The surface this nanobody covers is a patch of β-strands and neighbouring loops, bordered by helices, on a phospholipid/glycerol acyltransferase domain-containing protein from Actinomycetaceae.

Target sequence: MAFRSAAARIFRACSRWTFVHEPIAPKTILIGAPHSSNWDGIYDIVAFWSYGRSMKFLVKNSLVQAPVLGAIVRAVGGISVDRNHPSGIVGSLLEQAERSEEFCVALAPEGTRKDVQYWKSGFYRMGLAGRLPITLGFIDSRTKTYGWWKHLYLSGDVEADMDILRDFYRDFVGKNGIKRSVPRLRAEDDAAARAHLLDGIDLDEARAFAIRMNRETGGVGITE

Starting nanobody, numbered sequentially along the chain: QVQLVESGGGMVQPGGSLRLSCAASGFTFSKHSMSWVRRAPGKGPEWVSYINEAGSRIDYADSVKGRFTISRDNAKNTLYLQMNSLKPEDTALYYCARYPEYNRYKGEFIWGQGTQVTVSS

Here is the predicted structure of the unmutated complex.
């Protein structure tokens, strides 16, 4: 804790960028966009350390198990998950969330630069199946501002939920002046992908839950 | 033209109090989350406090919790920061910051010119 707080203070003293944020739920999935470099991960870590909470992110098991490097990775919030878990990586993370009083995992949903057409859908499945809010992280070089601001509960209406994300991220510009890809899931364009994403979800119940929680918490997701 | 004008700064002894105001014009104030940010001499910007559009979600930096209170009056288009039990380390130029509007319109963060707060004997 003291190390993390001191590191965050030093970074902020040397940076002309302004960290801004709003209250964040005890259990949440933080997504970050636009995402243009490894430096975006450093900003996320510093933001959470400044806020007084640890962010968790996925790393290879070999990195966590290495003697010195593993200790450093764990100290900055790196965790590994059982890739062979019966419920998959998402299921493993959801079980960890259930065991914790606080759970914040950071995900970079944008694809690689080779495949910018679709965002990865893991954040959507976690938020929907786990009934966890999605916290909207951002970086904006126009005003040298970064952090998180706004959240939403996902409804299972994939297009409506993703329209909200498309609207939120439309005008943010990454550190190198690069606008990122338009948020889009394969489930919006492919019926098999949609069926897989929504497998086992009671859509009427999911929608009702999202509407209630967005209204109660001031989330920017659907409210009717 | 969007404007944020801070006022209420000044010199005060340690343990004293000040109330800062931020008058907003040129936009629909009630549609924007707001923060106070401060810059001490030789330091970068430091976030102090946040308040959402309705005033229902509020947060503070650990260094000011229990001493500072953020509030807003949407009818008067004004953001406030009540600062109590002031310490020398609170000496800084204080800015109000406007967050973007949520909906489908382009949003950008806007800053005021700042008001100076000096805490010294």
């Amino acid at each position: 804790m003291a190390f993390r707080s001191a590191a965050a203070r030093i970074f902020r003293a040397c940076s002309r960028w302004t960290f801004v944020h709003e209250p964040i739920a005890p259990k949440t999935i933080l997504i970050g966009a636009p995402h243009s470099s490894n430096w975006d991960g450093i900003y996320d870590i510093v933001a959470f350390w400044s806020y007084g909470r640890s962010m968790k992110f996925l790393v290879k098991n070999s990195l966590v198990q290495a003697p010195v490097l593993g200790a450093i990775v764990r100290a900055v919030g790196g965790i590994s998950v059982d890739r062979n878990h019966p419920s998959g990586i998402v299921g493993s993370l959801l079980e960890q969330a259930e065991r914790s009083e606080e759970f914040c995992v950071a995900l970079a949903p944008e694809g690689t630069r080779k495949d910018v057409q679709y965002w990865k859908s893991g954040f959507y499945r976690m938020g929907l199946a786990g009934r966890l809010p999605i916290t909207l992280g951002f970086i904006d070089s126009r005003t040298k501002t970064y952090g998180w601001w706004k959240h939403l509960y996902l409804s299972g209406d994939v297009e409506a939920d993703m329209d909200i994300l498309r609207d939120f991220y439309r005008d943010f510009v990454g550190k190198n002046g690069i606008k990122r890809s338009v948020p889009r899931l394969r489930a919006e364009d492919d019926a098999a992908a949609r069926a897989h994403l929504l497998d086992g979800i009671d859509l009427d119940e999911a929608r009702a839950f999202a509407i209630r929680m967005n209204r109660e918490t001031g989330g920017v997701g659907i409210t009717e | 033209q969007v404007q944020l004008v801070e006022s209420g700064g000044g010199m005060v002894q340690p343990g004293g109090s000040l109330r800062l105001s931020c008058a907003a014009s040129g936009f629909t104030f009630s549609k924007h989350s707001m923060s106070w940010v401060r810059r001490a001499p030789g330091k970068g910007p430091e976030w102090v406090s946040y308040i959402n559009e309705a005033g229902s979600r509020i947060d503070y930096a650990d260094s000011v919790k229990g001493r500072f209170t953020i509030s807003r009056d949407n009818a008067k288009n004004t953001l406030y920061l009540q600062m109590n039990s002031l310490k020398p380390e609170d000496t800084a130029l204080y800015y109000c910051a406007r967050y973007p509007e949520y909906n489908r319109y382009k949003g950008e963060f806007i800053w005021g010119q700042g008001t100076q707060v000096t805490v010294s004997s």

The binder's S33, Y50, Y99 and P100 gather around target W149, while its framework lies against target T18 and H21. CDR2 runs past target E22, P23 and K150, and CDR3 stretches from F138 to R170. Structures and outcomes alike are computed, not measured: each change is judged by how a structure prediction model rates the interface.

## Round 1: I58M

I58, in CDR2, only grazes target P23. With methionine there, predicted affinity is essentially unchanged. The new side chain is just as peripheral, and binder R57 loses its hydrogen bond to the P23 backbone at no evident cost. The starting design remains the current lead.

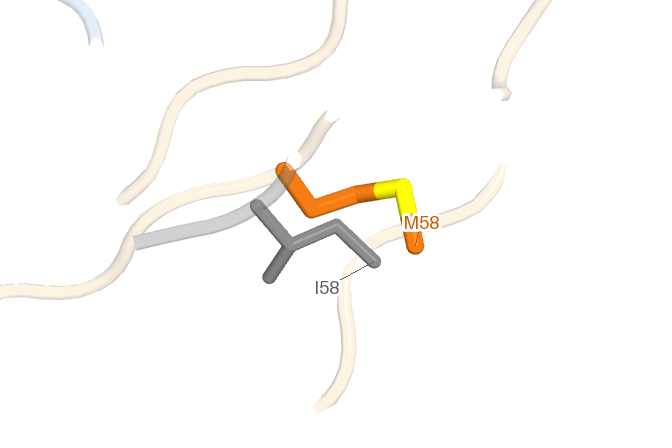
The I58M change, with the old side chain gray and the new one orange; target residues, blue in close-ups, are too distant to appear here. Here and below, any dashes link polar atoms that lie close in one sampled model; a bond that most other predictions lack is treated as absent in the text.

## Round 2: Y99M and Y102V

Two CDR3 tyrosines change together. Y99 rests against target V20 and W149 and hydrogen-bonds to the H21 backbone, while Y102 touches target I164 and V220. The variant is a poorer predicted binder and is dropped. It cannot be placed reliably on the target. Lost aromatic packing is a plausible cause, but the two changes cannot be separated.

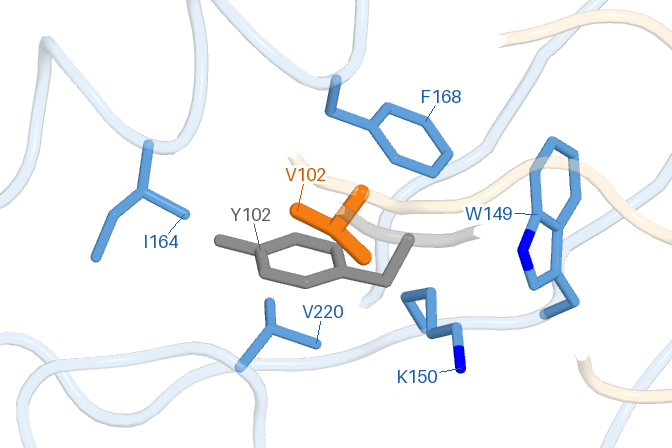
Y102V with target W149, K150, I164, F168 and V220.

## Round 3: Y50H

Y50, in CDR2, sits among target H21, E22, P23 and W149 and hydrogen-bonds to E22. Predicted affinity falls sharply with histidine, so tyrosine stays. No dependable pose emerges; the smaller, more polar ring probably neither fills the space nor reaches E22 as the hydroxyl does.

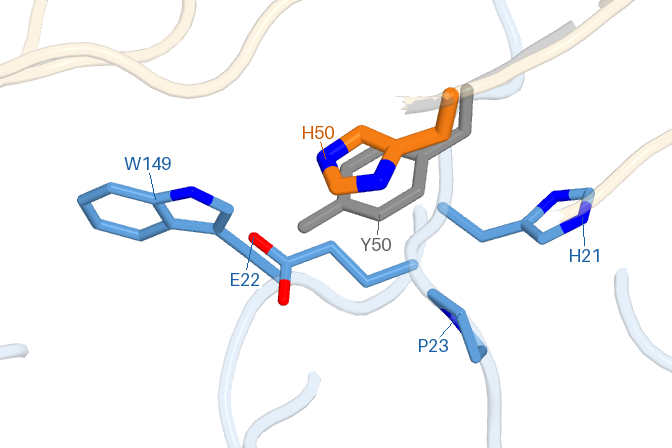
Y50H among target H21, E22, P23 and W149.

## Round 4: Y105F and K106R

Both CDR3 residues brush target R170 and D171, and Y105 also skims D167. Together the changes are predicted to boost binding, and this becomes the current lead.

F105 now nestles against target W149, D167, F168 and V220. R106 lies against target R170 despite their like charges. Shedding the hydroxyl may let the ring settle into a largely hydrophobic site, although this round isolates neither change.

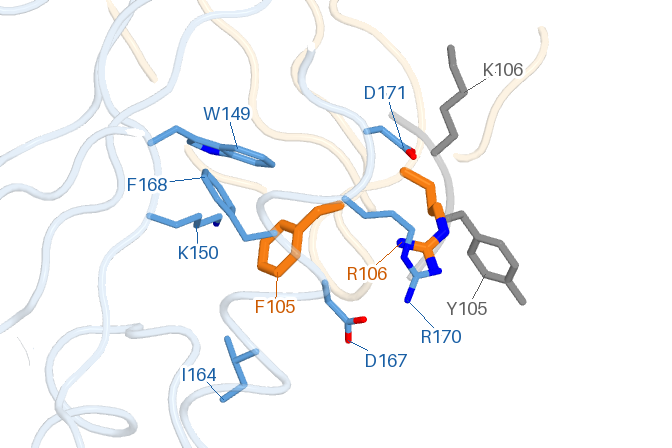
Y105F and K106R, with the old binder laid onto the new pose, near target W149, D167, F168, R170 and D171.

## Round 5: F105E

Glutamate replaces the ring that contacts target W149, D167, F168 and V220. The result is inferior by the score, and F105 is retained. E105 finds no stable partner, and binder S33 loses its packing and Y50 its hydrogen bond with W149. New contacts, from binder Y102 to W149 and F168 and from R57 to P23, do not compensate. A carboxylate is probably ill suited to a nonpolar site beside the acidic D167.

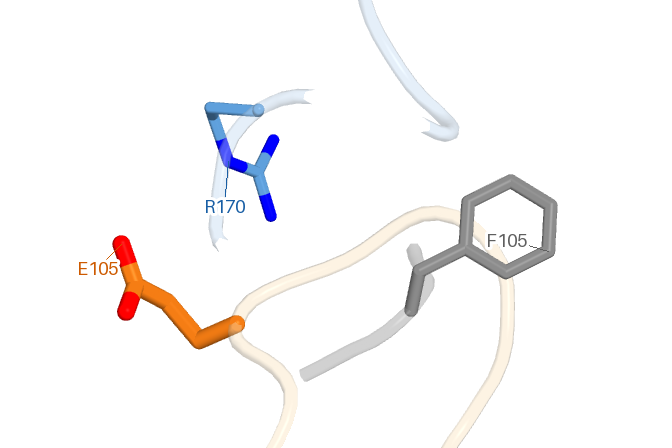
F105E near target R170, with the old binder laid onto the new pose.

## Round 6: Y50W

In the current lead, Y50 keeps its earlier packing and hydrogen-bonds to both E22 and W149 of the target. The tryptophan variant is predicted to bind far worse and is discarded. Its placement is uncertain, but the indole may be too bulky here, and it lacks the hydroxyl. Aromatic character alone seems insufficient.

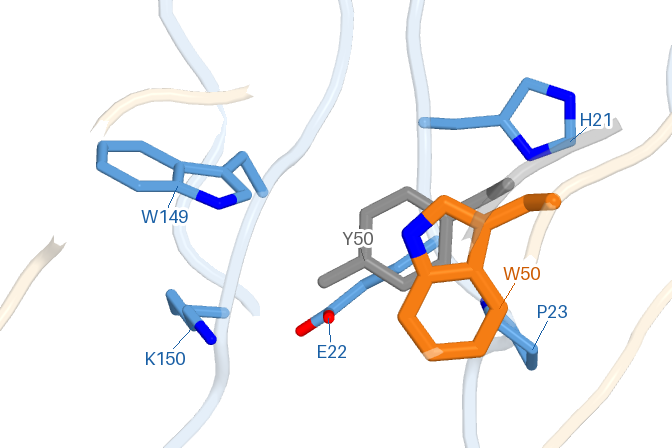
Y50W with target H21, E22, P23, W149 and K150.

## Round 7: Y50D

The same tyrosine, bridging target E22 and W149, now becomes aspartate. This is predicted to diminish binding greatly, leaving the current lead in place. With no trustworthy pose, the reason is an inference: aspartate gives up the ring's packing and brings negative charge near E22. Taken with histidine and tryptophan, it suggests that the site needs both the shape and the hydroxyl of tyrosine.

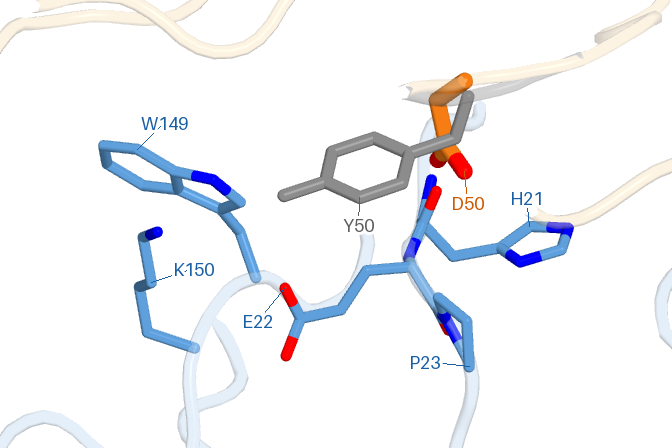
Y50D laid onto the earlier design's pose, beside target H21, E22, P23, W149 and K150.

## Round 8: E53Y

E53, in CDR2, forms a salt bridge with target K150. Tyrosine makes a much poorer predicted binder, so glutamate is kept. The variant's contacts cannot be read reliably, but losing the charge pair, perhaps with crowding from the ring, is the likely explanation.

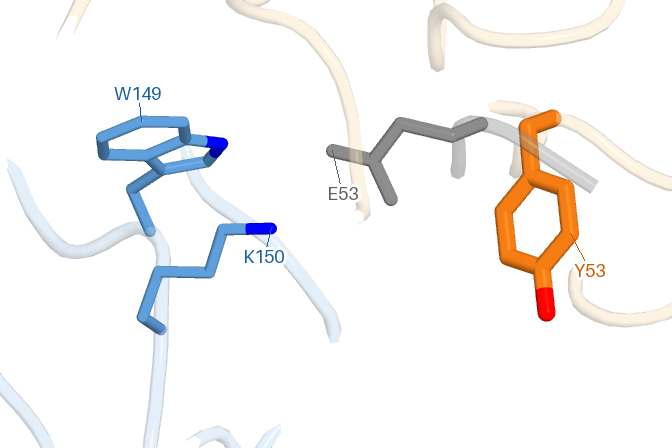
E53Y beside target W149 and K150.

## Round 9: Y102S

Since round 4, Y102 has made only glancing contact with target K150 and V220. Predicted affinity rises with serine, and Y102S joins Y105F and K106R in the current lead.

S102 itself merely skims target W149 and K150, so direct contacts do not explain the gain. Possibly a large ring at 102 is a hindrance once F105 occupies the surface by V220. The valine in round 2 is not a clean comparison, because it came with Y99M and before F105.

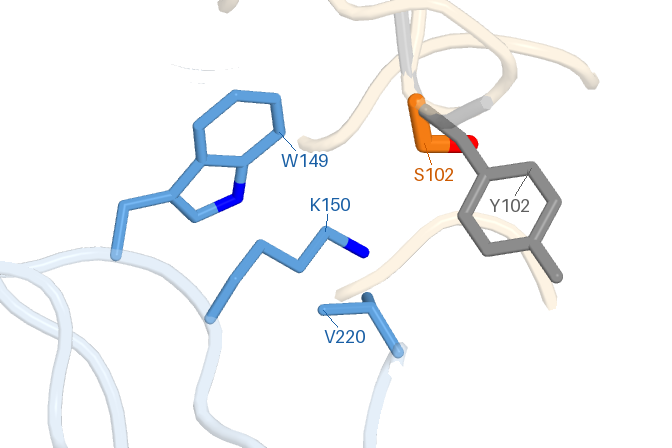
Y102S near target W149, K150 and V220.

## Round 10: F109L

F109, late in CDR3, lies across target F138, T143 and T145. Leucine is far inferior by the score and is not adopted. The model settles on no convincing arrangement. Leucine preserves hydrophobicity, so what is missing is probably the broad, flat ring that covers this patch.

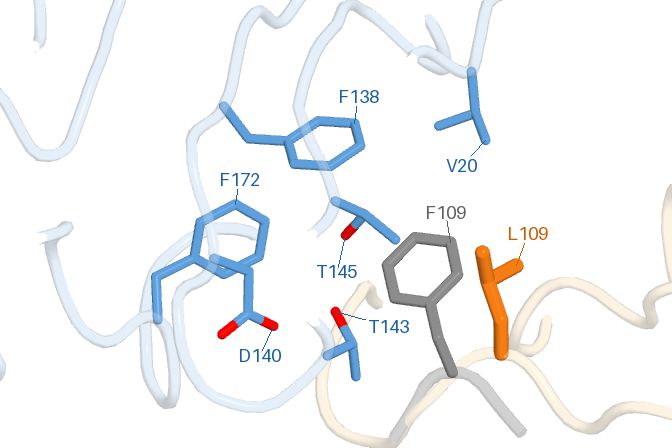
F109L with target V20, F138, D140, T143, T145 and F172.

## Round 11: R104Y

R104, in CDR3, makes a salt bridge to target D167, and its backbone hydrogen-bonds to target R170. Tyrosine leaves predicted affinity about level, and the current lead keeps arginine. Y104 has only light contact with those same residues. Unlike the pairing of binder E53 with target K150, this salt bridge appears dispensable.

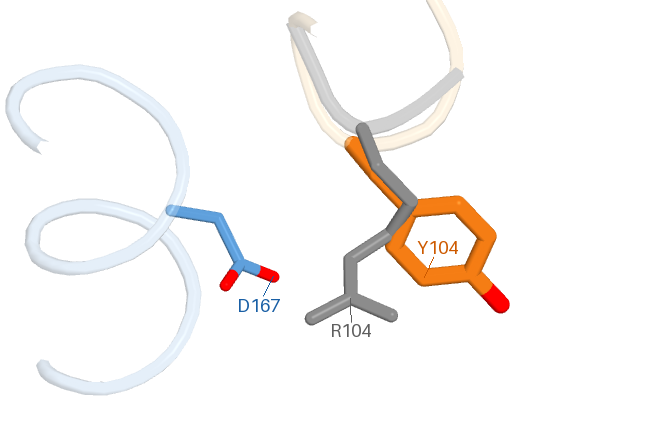
R104Y beside target D167.

## Round 12: R106W

Binder R106 sits close to the similarly charged target R170. The tryptophan variant is predicted to bind about as well and is not carried forward. W106 leans against R170, and the backbone of binder F105 gains a hydrogen bond to that residue. The contacts look more favorable without any benefit following, so the like charges may cost little.

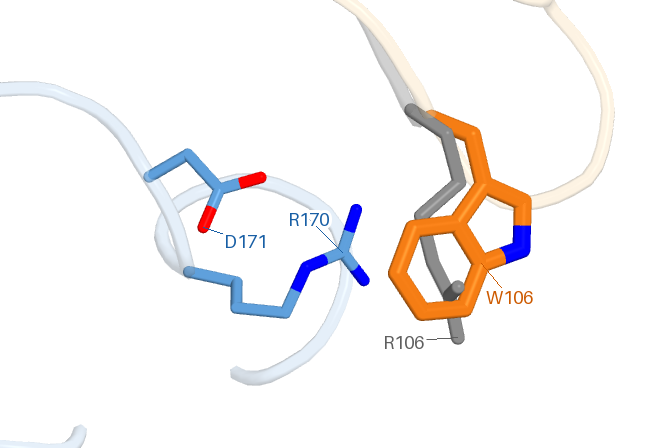
R106W near target R170 and D171.

## Round 13: I58M and Y99I

I58 is still at the fringe of target P23, while Y99 presses against target V20 and W149. Predicted affinity falls steeply, and both changes are dropped. No reliable complex is obtained. Because I58M alone was neutral in the starting design, suspicion falls on Y99I, whose short, branched side chain probably cannot span V20 and W149.

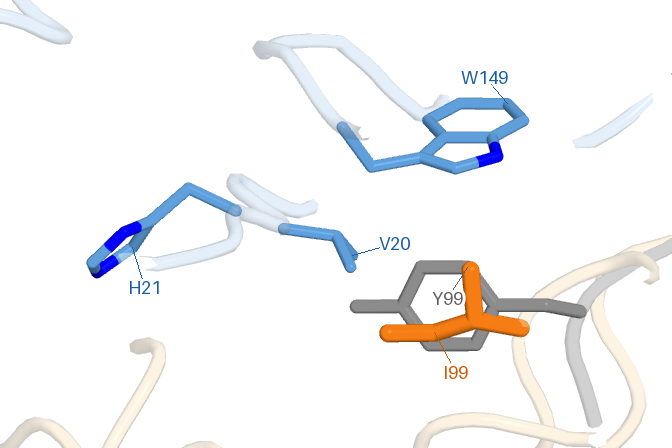
Y99I with target V20, H21 and W149.

## Round 14: Y99D and F105L

Both original rings touch target W149, with Y99 also meeting V20, and F105 meeting D167, F168 and V220. The variant is predicted to bind much worse, and the current lead stands. Its pose is too uncertain to interpret, and neither change can be blamed alone. Removing aromatic packing while putting a charge beside V20 plausibly disrupts the hydrophobic center of the interface.

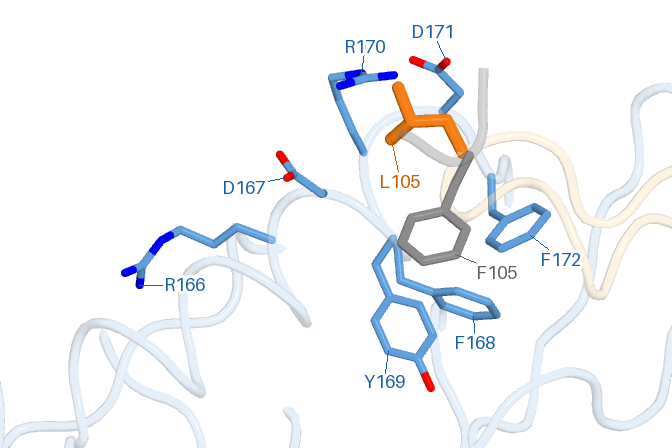
F105L laid onto the earlier design's pose, alongside target residues R166 through F172.

## What this target wants

The best design is the one from round 9, carrying Y102S, Y105F and K106R. It is a far better predicted binder than the start, and its interface is modelled with confidence.

Final sequence: QVQLVESGGGMVQPGGSLRLSCAASGFTFSKHSMSWVRRAPGKGPEWVSYINEAGSRIDYADSVKGRFTISRDNAKNTLYLQMNSLKPEDTALYYCARYPESNRFRGEFIWGQGTQVTVSS

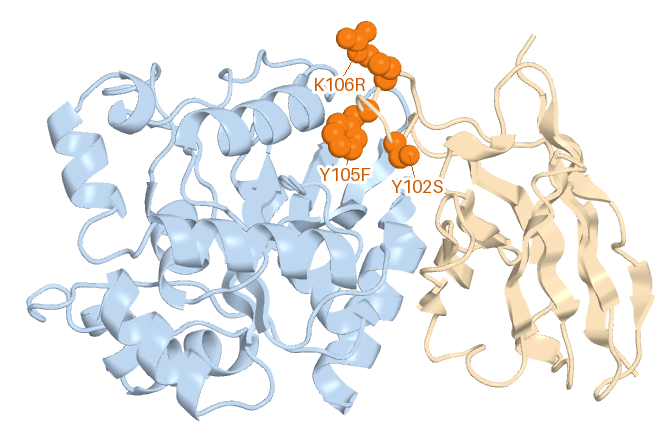
The final complex, with the target pale blue, the binder pale orange and the side chains from Y102S, Y105F and K106R as orange spheres.

The predictions favor a binder that surrounds target W149 with aromatic rings, supported by S33 and P100. They favor tyrosine at 50, hydrogen-bonding to target E22 and W149, and phenylalanine at 105, reaching target F168 and V220. Tyrosine at 99 also appears important, although it is only ever replaced alongside another change. Around that center, the preferred residues are glutamate at 53 for target K150 and phenylalanine at 109 for target F138, T143 and T145. The framework contacts around target T18 and H21 persist but are untested.

With F105 present, a small serine is favored over tyrosine at 102, while positions 58, 104 and 106 tolerate the replacements tried. The predictions argue against resizing Y50, giving up the charge at 53, trading the contacting rings for aliphatic side chains, or putting acidic residues into the aromatic cluster.